The target is cellulose synthase from Rhodoferax koreense, possibly a single domain of it: MQSLIQIFKLDEVKKGIAKKTGNPYEIHTAQAALIDENGQIDTVGVLDIPPALREKVQPGLYAGSFAMKTNFQSGRIESVLTGLVPHVVRAAPPAPSTPAAKA

The starting antibody Fv, numbered sequentially along each chain, is: VH: QVQLQESGPGLVKPSETLSLTCAVSGHSFSSGDYWGWIRQPPGRGLEWIGSIYLSGTTNTNPSLKSRATISVDTSKNQFSLKLNSVTAADTAVYYCARDHIYILGFTYWGQGTLVTVSS VL: DIQLTQSPSFLSASVGDRVTIICRASQGIDNGRAWYQQKPGKAPKLLIYAGSIRKSGVPSRFSGSGSGTEFTLTISSLQPEDFATYYCQQLNSIHLTFGQGTKVEIK

Modelled complex:
């Protein structure tokens, strides 16, 4: 399952130590939006960044791949990001011309 | 929901100007839209003619650049193609279509209109 | 300008076959890549945009992949309604180009 994703900002990494195991953990998230087939923002939210993608992710536009996985803590089936491919944006168009001044 | 409709003469004489208009309904023009003209000679493949942004900035197939003019009229939700000095080689089905700078793909197409260039 | 060459130009296949259509570009392209289906007398219909994103309403048997100078459309199990002509397109540059088309016929 793939969607067009705009990443606006990487959140501060949250770090800690798991009390039951003593193992360190990190939580990586980003502020992001899904872009619909009209090129408009469909929904805005927080995107969990899996370990395999953490070193390469930056703000930008991406084709994102998702897979359904069970969350071990809640038991819920959720979508998990599995891939990001940078999406080329054609050069931004100029702002609409001011009619009276330039036409 | 979004609909595109080509209109214009179906028969044009050689050396004259082919003129087509695309009416857009179900969608107001936006700054990221990239409105295109594509043609297809009978039994042949697709050829991109050119596209226009709402700003009036155009890009045109280099092979047609000297003859093709694309314009937009936001007050009528229309964009247009003029192709000068036509020959029999310009006989084709002409499509208008809608792309967007974030999508990169023509998501909506008109039905197409056959234009025949003949004496 | 970026030239696109599709292979094969014609393909004869049976219902249930896996079909792969290849588009080769004269220079490297990013994910400004699209695939269209066209049936006789109809306008082209977008299947895949941004290299690999399936347009809504397109069956999951259609997939796009590839990078650099070669990208593919795959139909995992050909259905009767899939007999059509398929076009690739690059939208990576300001001068858009289509491949020459691949006609998929029933065997």
């Amino acid at each position: 399952m793939q969607s067009l994703i705009q990443i606006f900002k990487l959140d501060e990494v949250k770090k800690g130590i798991a009390k039951k195991t003593g193992n360190p953990y990190e939580i990586h998230t980003a502020q992001a939006a899904l872009i619909d087939e009209n090129g408009q923002i469909d929904t805005v939210g927080v995107l969990d960044i899996p370990p395999a993608l953490r070193e390469k992710v930056q703000p930008g536009l991406y084709a994102g791949s998702f897979a359904m996985k069970t969350n071990f803590q809640s038991g819920r089936i959720e979508s998990v990001l599995t891939g990001l491919v940078p999406h080329v944006v054609r050069a931004a168009p100029p702002a609409p011309s001011t009619p009276a001044a330039k036409a | 929901q979004v609909q595109l409709q080509e209109s214009g003469p179906g028969l044009v004489k050689p050396s004259e100007t082919l003129s087509l208009t695309c009416a857009v309904s179900g969608h107001s023009f936006s700054s990221g839209d990239y409105w295109g003209w594509i043609r297809q000679p009978p039994g042949r493949g697709l050829e991109w003619i050119g596209s226009i942004y709402l700003s009036g900035t155009t890009n045109t197939n280099p092979s047609l650049k000297s003859r093709a003019t694309i314009s937009v009229d936001t007050s009528k939700n229309q964009f247009s193609l003029k192709l000068n000095s036509v020959t029999a080689a310009d006989t084709a089905v002409y499509y208008c279509a809608r792309d967007h700078i974030y999508i990169l793909g023509f998501t909506y197409w008109g039905q197409g209109t056959l234009v025949t260039v003949s004496s | 300008d970026i030239q696109l060459t599709q292979s094969p130009s014609f393909l004869s296949a049976s219902v249930g076959d896996r079909v792969t259509i290849i588009c080769r570009a004269s220079q490297g392209i990013d994910n400004g890549r699209a695939w269209y289906q066209q049936k006789p007398g109809k306008a082209p219909k977008l299947l895949i945009y941004a290299g690999s994103i399936r347009k809504s309403g397109v069956p999951s048997r259609f997939s796009g992949s590839g990078s650099g100078t070669e990208f593919t459309l795959t139909i995992s199990s050909l259905q009767p309604e899939d007999f059509a002509t398929y076009y690739c397109q690059q939208l990576n540059s300001i001068h858009l180009t289509f491949g020459q088309g691949t006609k998929v016929e029933i065997k």

All structures and binding effects described here are computed rather than measured, and they may be mistaken.

Heavy Y53T is predicted to be neutral, so the starting design remains the current lead. The CDR-H2 tyrosine lies against target P93, whereas the shorter threonine makes no lasting contact. Nearby contacts rearrange, with light I94 reaching target A91 and light N31 losing its hydrogen bond to the target P86 backbone. The contact between ring and proline appears dispensable in this setting.

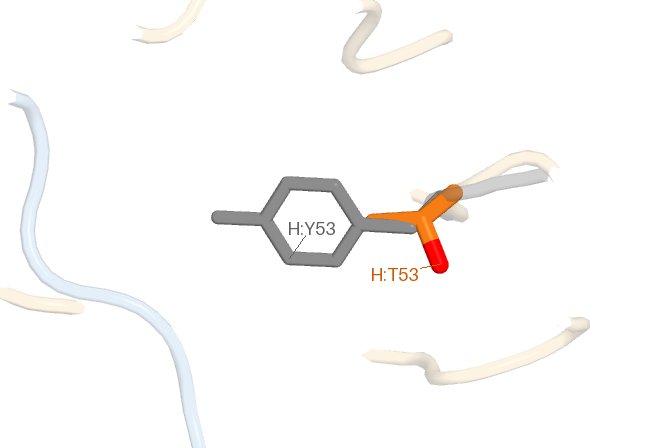
Heavy Y53T with the old binder overlaid on the new pose, old side chain in gray and new in orange; target residues, blue in close-ups, are too distant to be drawn here. Only one of the repeated predictions is pictured each time, with dashes for its possible hydrogen bonds; the text follows the consensus of the predictions, so the two can differ.

With light K55M, predicted binding is stronger, and this mutant becomes the current lead. The CDR-L2 lysine only grazes target E37, while methionine settles against it. Despite its complementary charge, lysine forms no salt bridge, so a flexible, nonpolar side chain may make better use of the space. Light L91 also gains a backbone hydrogen bond to target R90, and light N31 trades its bond to target P86 for one to H87.

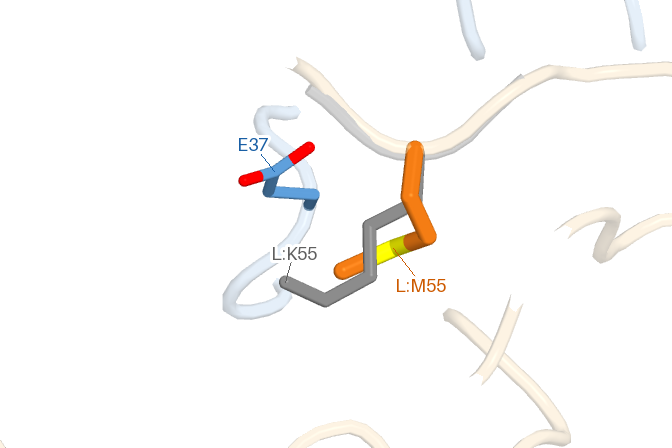
Light K55M beside target E37.

Light S56E is predicted to destabilize the complex severely. The CDR-L2 serine hydrogen-bonds to target E37 through both its backbone and its hydroxyl. The mutant yields no reliable bound structure, but a likely explanation is that glutamate removes the hydroxyl donor and brings a negative charge up to an acidic residue.

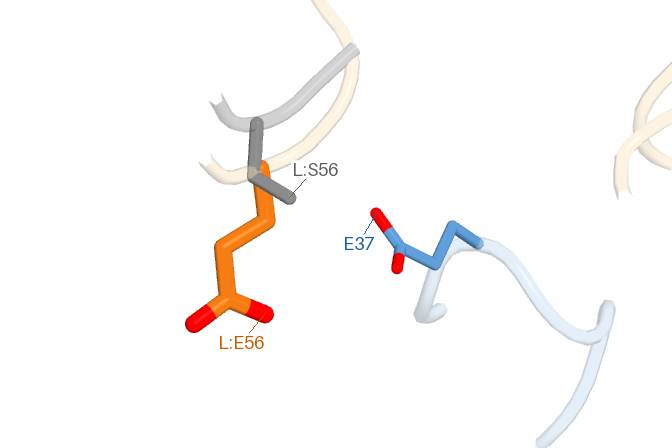
Light S56E and target E37.

For heavy R98Y + light Y49K, the predicted effect is strongly negative. In the current lead, heavy R98 of CDR-H3 hydrogen-bonds to the backbone of target N38, and the framework residue light Y49 rests against target L4 and E37. The mutant cannot be placed on the target with confidence. Losing either the arginine's bond or the tyrosine's broad surface could be responsible.

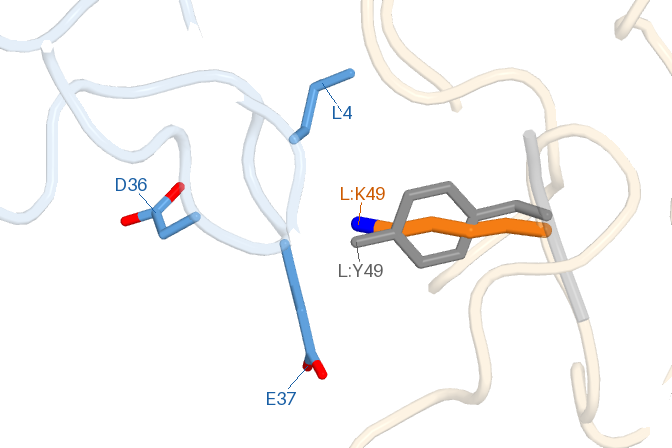
Light Y49K with target L4, D36 and E37.

Heavy Y53H + light Y49E is expected to hurt considerably, and its binding mode is likewise uncertain. The mutations replace the tyrosines that meet target P93 and target L4 and E37, respectively. Because heavy position 53 tolerated threonine, suspicion falls on light Y49E, which puts a carboxylate near target E37 in place of an aromatic ring. That mutation is not tested alone.

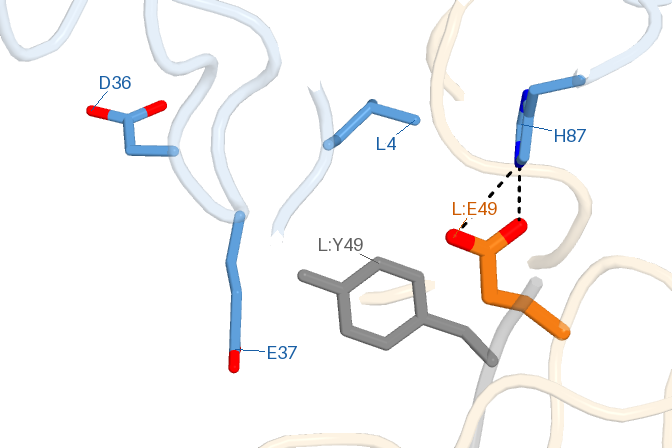
Light Y49E with target L4, D36, E37 and H87.

Light N31H leaves predicted binding essentially unchanged and is not kept. The CDR-L1 asparagine hydrogen-bonds to target H87, while histidine leans on target V88 instead, and light D30 loses its own contact there. Heavy Y53 gains a contact with target A92. These exchanges may roughly offset one another.

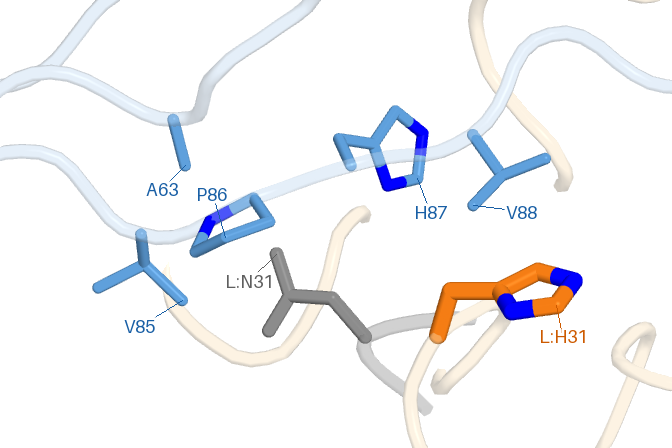
Light N31H near target P86, H87 and V88.

Light D30N + light L91D is predicted to stabilize the complex, and both mutations enter the current lead. Light position 30 touches target V88 before and after, but sheds its charge beside that nonpolar residue. In CDR-L3, leucine offers target R90 only a backbone hydrogen bond, whereas aspartate forms a salt bridge with it. Heavy Y53 and light S93 also close around the arginine. The ion pair is an attractive explanation, although the two mutations are not separated.

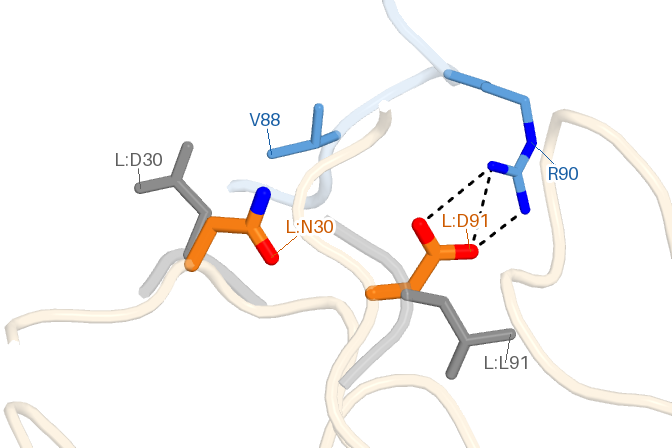
Light D30N + light L91D with target V88 and R90.

Heavy Y108S has no appreciable predicted effect, and the current lead is retained. This CDR-H3 tyrosine lies against target N38 and hydrogen-bonds to it, while serine falls short of the target. Heavy I103 also loses touch with N38. These side-chain contacts seem to contribute little overall.

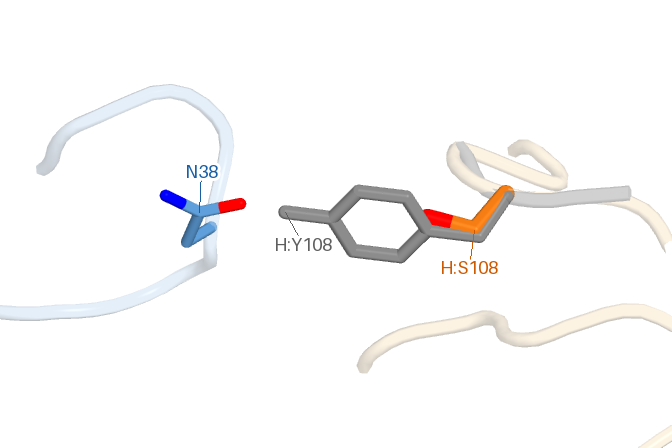
Heavy Y108S and target N38.

Predicted binding is weaker for heavy H100F + heavy Y108I. In CDR-H3, phenylalanine preserves the histidine's contact with target G39, but isoleucine gives up the tyrosine's interactions with target N38. Serine lost the same interactions without penalty, so that loss alone is an unlikely cause. The larger, nonpolar ring at heavy 100 or the branched side chain at heavy 108 may fit poorly.

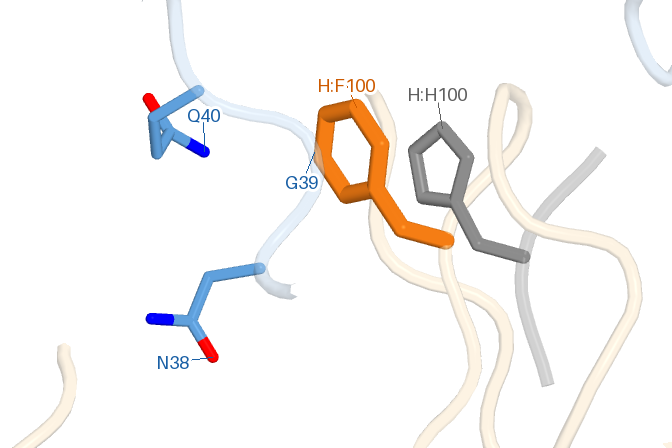
Heavy H100F beside target N38, G39 and Q40.

Light N31I is predicted to be deleterious. Isoleucine cannot make the asparagine's hydrogen bond to target H87 and turns to target V88, while light N30 and heavy L104 lose their contacts with that valine. Histidine made a similar switch at no evident cost in an earlier lead, so the difficulty may lie in isoleucine's branched, wholly nonpolar side chain rather than in the missing bond alone.

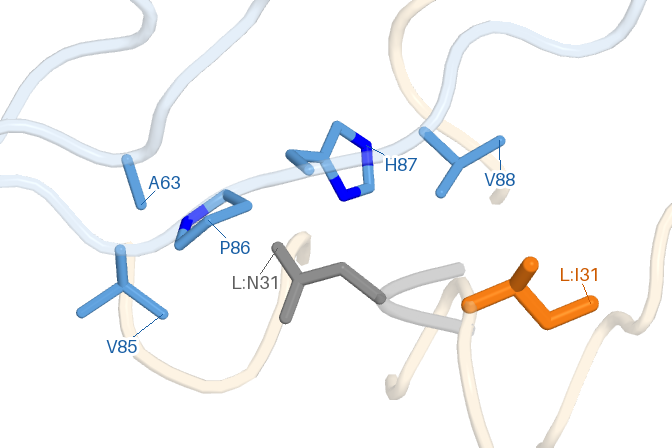
Light N31I near target P86, H87 and V88.

The predicted effect of heavy Y102W is negative. The CDR-H3 tyrosine sits among target I35, G39, L61 and V89, with its backbone hydrogen-bonded to target H87. Tryptophan keeps all of these, and only the contact between heavy I103 and target N38 disappears. The contacts do not explain the decline, though the larger ring may strain the fit in this mostly hydrophobic patch.

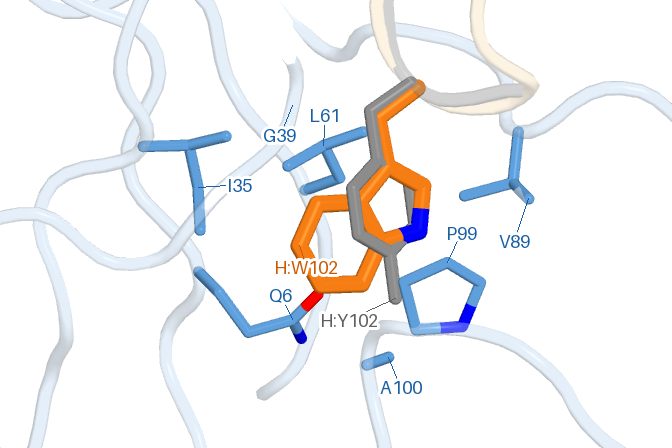
Heavy Y102W among target I35, G39, L61 and V89.

Heavy Y34K + heavy Y108A is expected to hurt. Heavy Y34 in CDR-H1 flanks target R90 and hydrogen-bonds to it, but lysine makes no stable contact, and alanine at heavy 108 abandons target N38. Heavy Y53 and the salt bridge from heavy D99 also disengage from R90. Since serine was tolerated at heavy 108, the likelier cause is a positive charge replacing the ring beside the arginine.

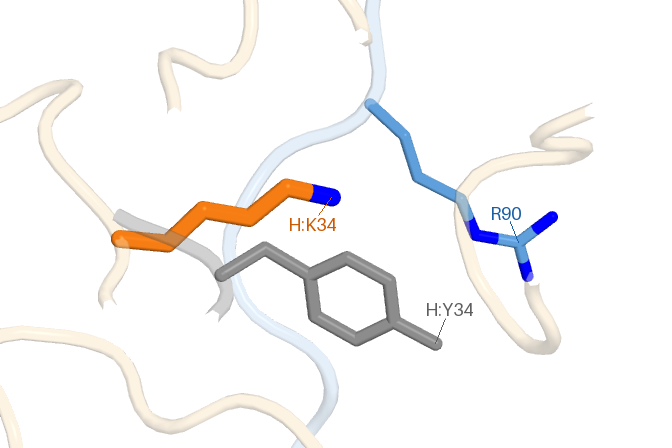
Heavy Y34K and target R90.

Heavy R98K + light I53L is predicted to be neutral and is not adopted. Lysine only brushes target N38, without the arginine's hydrogen bond to its backbone. In CDR-L2, leucine covers target Q2, S3, L4 and A63 as isoleucine does, although light S52 loses its bond to Q2. Both conservative changes appear tolerable, which suggests that the arginine's bond is not essential.

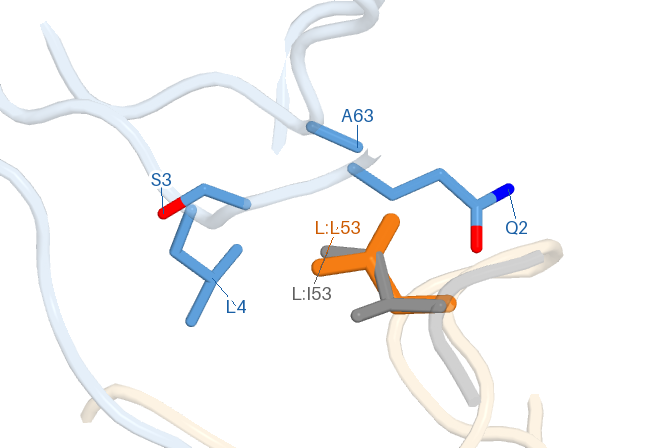
Light I53L against target Q2, S3, L4 and A63.

With heavy R98Q + heavy I103Y, predicted binding is far weaker, and no dependable arrangement of the complex emerges. Glutamine removes the positive charge from the residue that meets target N38. Tyrosine adds bulk where the CDR-H3 isoleucine nestles against target E37, N38 and G39. Lost charge near this acidic loop, crowding, or both could account for the result.

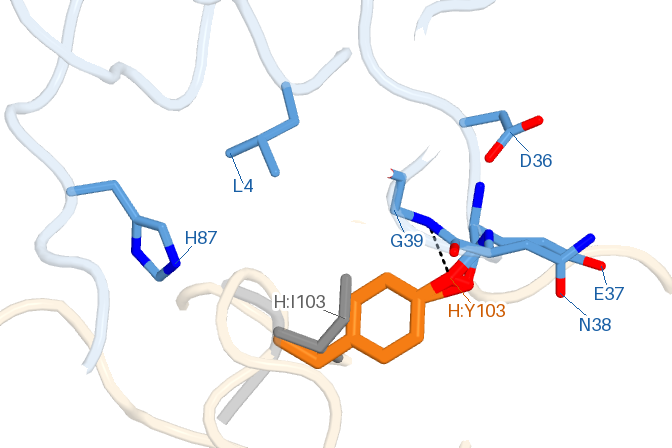
Heavy I103Y beside target E37, N38, G39 and H87.

Predicted binding is about the same for heavy S31W + light S93E, so neither mutation is retained. The CDR-H1 tryptophan reaches target A95, where serine has no consistent partner. The CDR-L3 glutamate keeps the serine's contact with target R90 and adds V88, but forms no salt bridge. Although heavy S55 and I101 also reach target P93 and A92, the wider footprint brings no clear predicted gain.

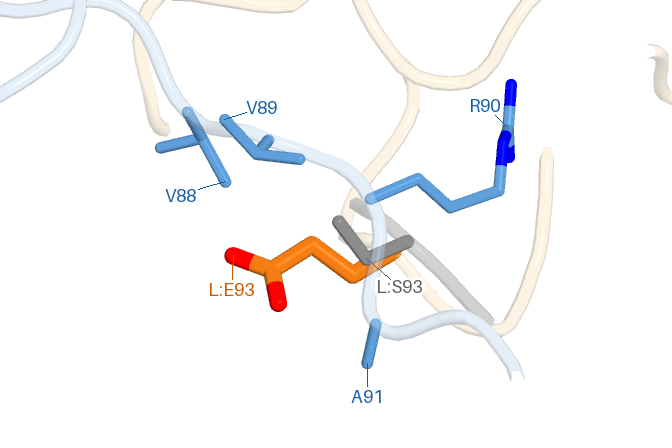
Light S93E with target V88, V89, R90 and A91.

Heavy T107D + light S56G is predicted to be highly deleterious, leaving the bound structure unresolved. Heavy T107 of CDR-H3 lies at the edge of target E37, so aspartate could repel that residue. Glycine removes the light S56 hydroxyl that bonds to the same glutamate and may loosen CDR-L2. The result agrees with light S56E in pointing to the serine, though either mutation may contribute.

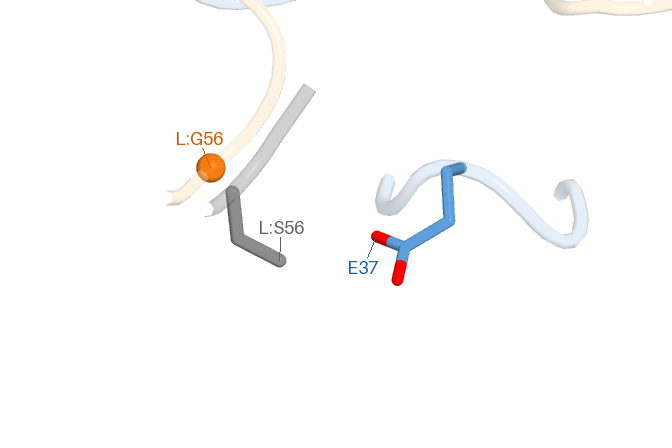
Light S56G and target E37.

Heavy Y34F + heavy T57G is expected to help, and the pair is carried into the current lead. Phenylalanine keeps a ring against target R90 without the tyrosine's hydrogen bond. In CDR-H2, threonine has no regular target contact, and glycine just skims target P93 through P96. Heavy Y53 and N59 now hydrogen-bond to R90, and light D91 draws closer to it, while the heavy D99 salt bridge is lost. This rearrangement may underlie the gain, but neither mutation can be credited alone.

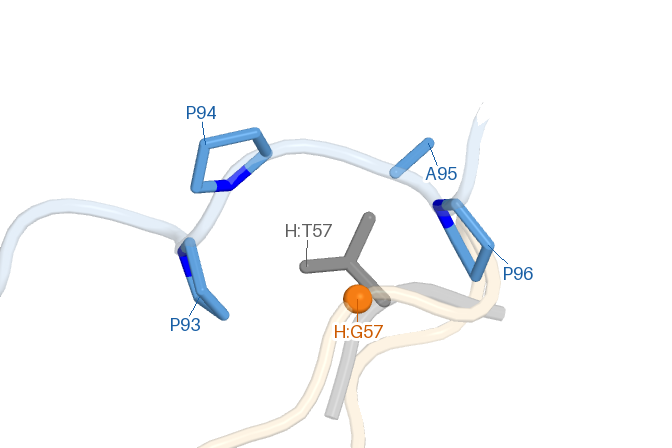
Heavy T57G near target P93, P94, A95 and P96.

For heavy I101Q + light S93N, the predicted effect is negligible, and the current lead stands. In CDR-H3, glutamine retains the isoleucine's contacts with target V89 and R90, including a hydrogen bond between backbones that needs no particular side chain. The light asparagine stays against R90 and adds a bond to the target A91 backbone. That gain may be offset by the loss of the bonds from heavy Y53 and N59 to R90.

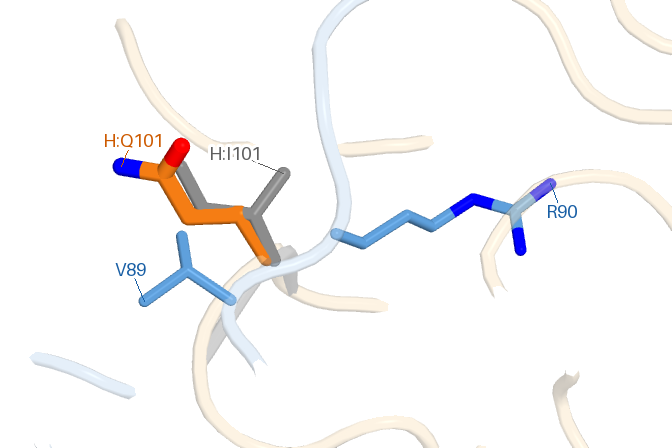
Heavy I101Q with target V89 and R90.

The best design overall combines heavy Y34F + heavy T57G + light D30N + light K55M + light L91D. Its modelled interface is confident, and its predicted binding is much stronger than that of the starting design.

Its sequence is: VH: QVQLQESGPGLVKPSETLSLTCAVSGHSFSSGDFWGWIRQPPGRGLEWIGSIYLSGGTNTNPSLKSRATISVDTSKNQFSLKLNSVTAADTAVYYCARDHIYILGFTYWGQGTLVTVSS VL: DIQLTQSPSFLSASVGDRVTIICRASQGINNGRAWYQQKPGKAPKLLIYAGSIRMSGVPSRFSGSGSGTEFTLTISSLQPEDFATYYCQQDNSIHLTFGQGTKVEIK

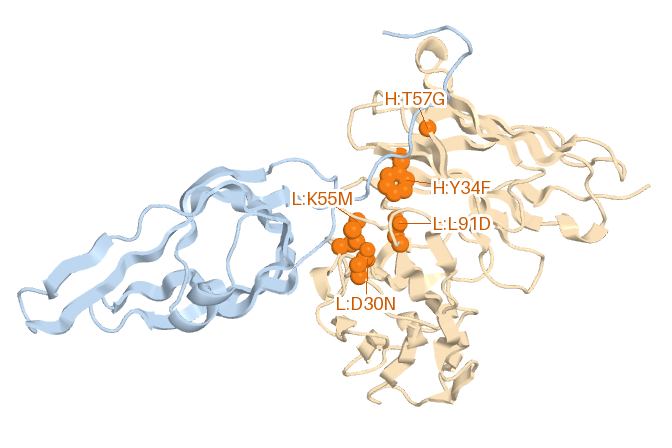
The final complex, with the target in pale blue, the binder in pale orange and side chains that differ from the start as orange spheres.

The predictions favor a binder that holds both the target's E37 to G39 loop and its H87 to R90 stretch. Around target E37, they favor a small hydrogen-bond donor at light 56, methionine over lysine at light 55, and retention of light Y49 and heavy I103. Every mutant that adds an acidic residue beside E37 fares much worse. Heavy 98 appears best left basic, although its replacements are only tested in pairs.

At target R90, the favored arrangement is an aspartate at light 91, an aromatic ring rather than lysine at heavy 34, and hydrogen-bonding partners at heavy 53 and 59, with glycine at heavy 57 nearby. Tyrosine is preferred to tryptophan at heavy 102, against target I35, L61 and V89. Light 31 suits a polar side chain rather than isoleucine near target H87 and V88, and light 53 accepts isoleucine or leucine over target L4 and A63. Heavy 101 and light 93 tolerate some variation, and heavy 108 can shrink to serine, while extra reach toward the target's proline-rich tail offers no clear predicted benefit by itself.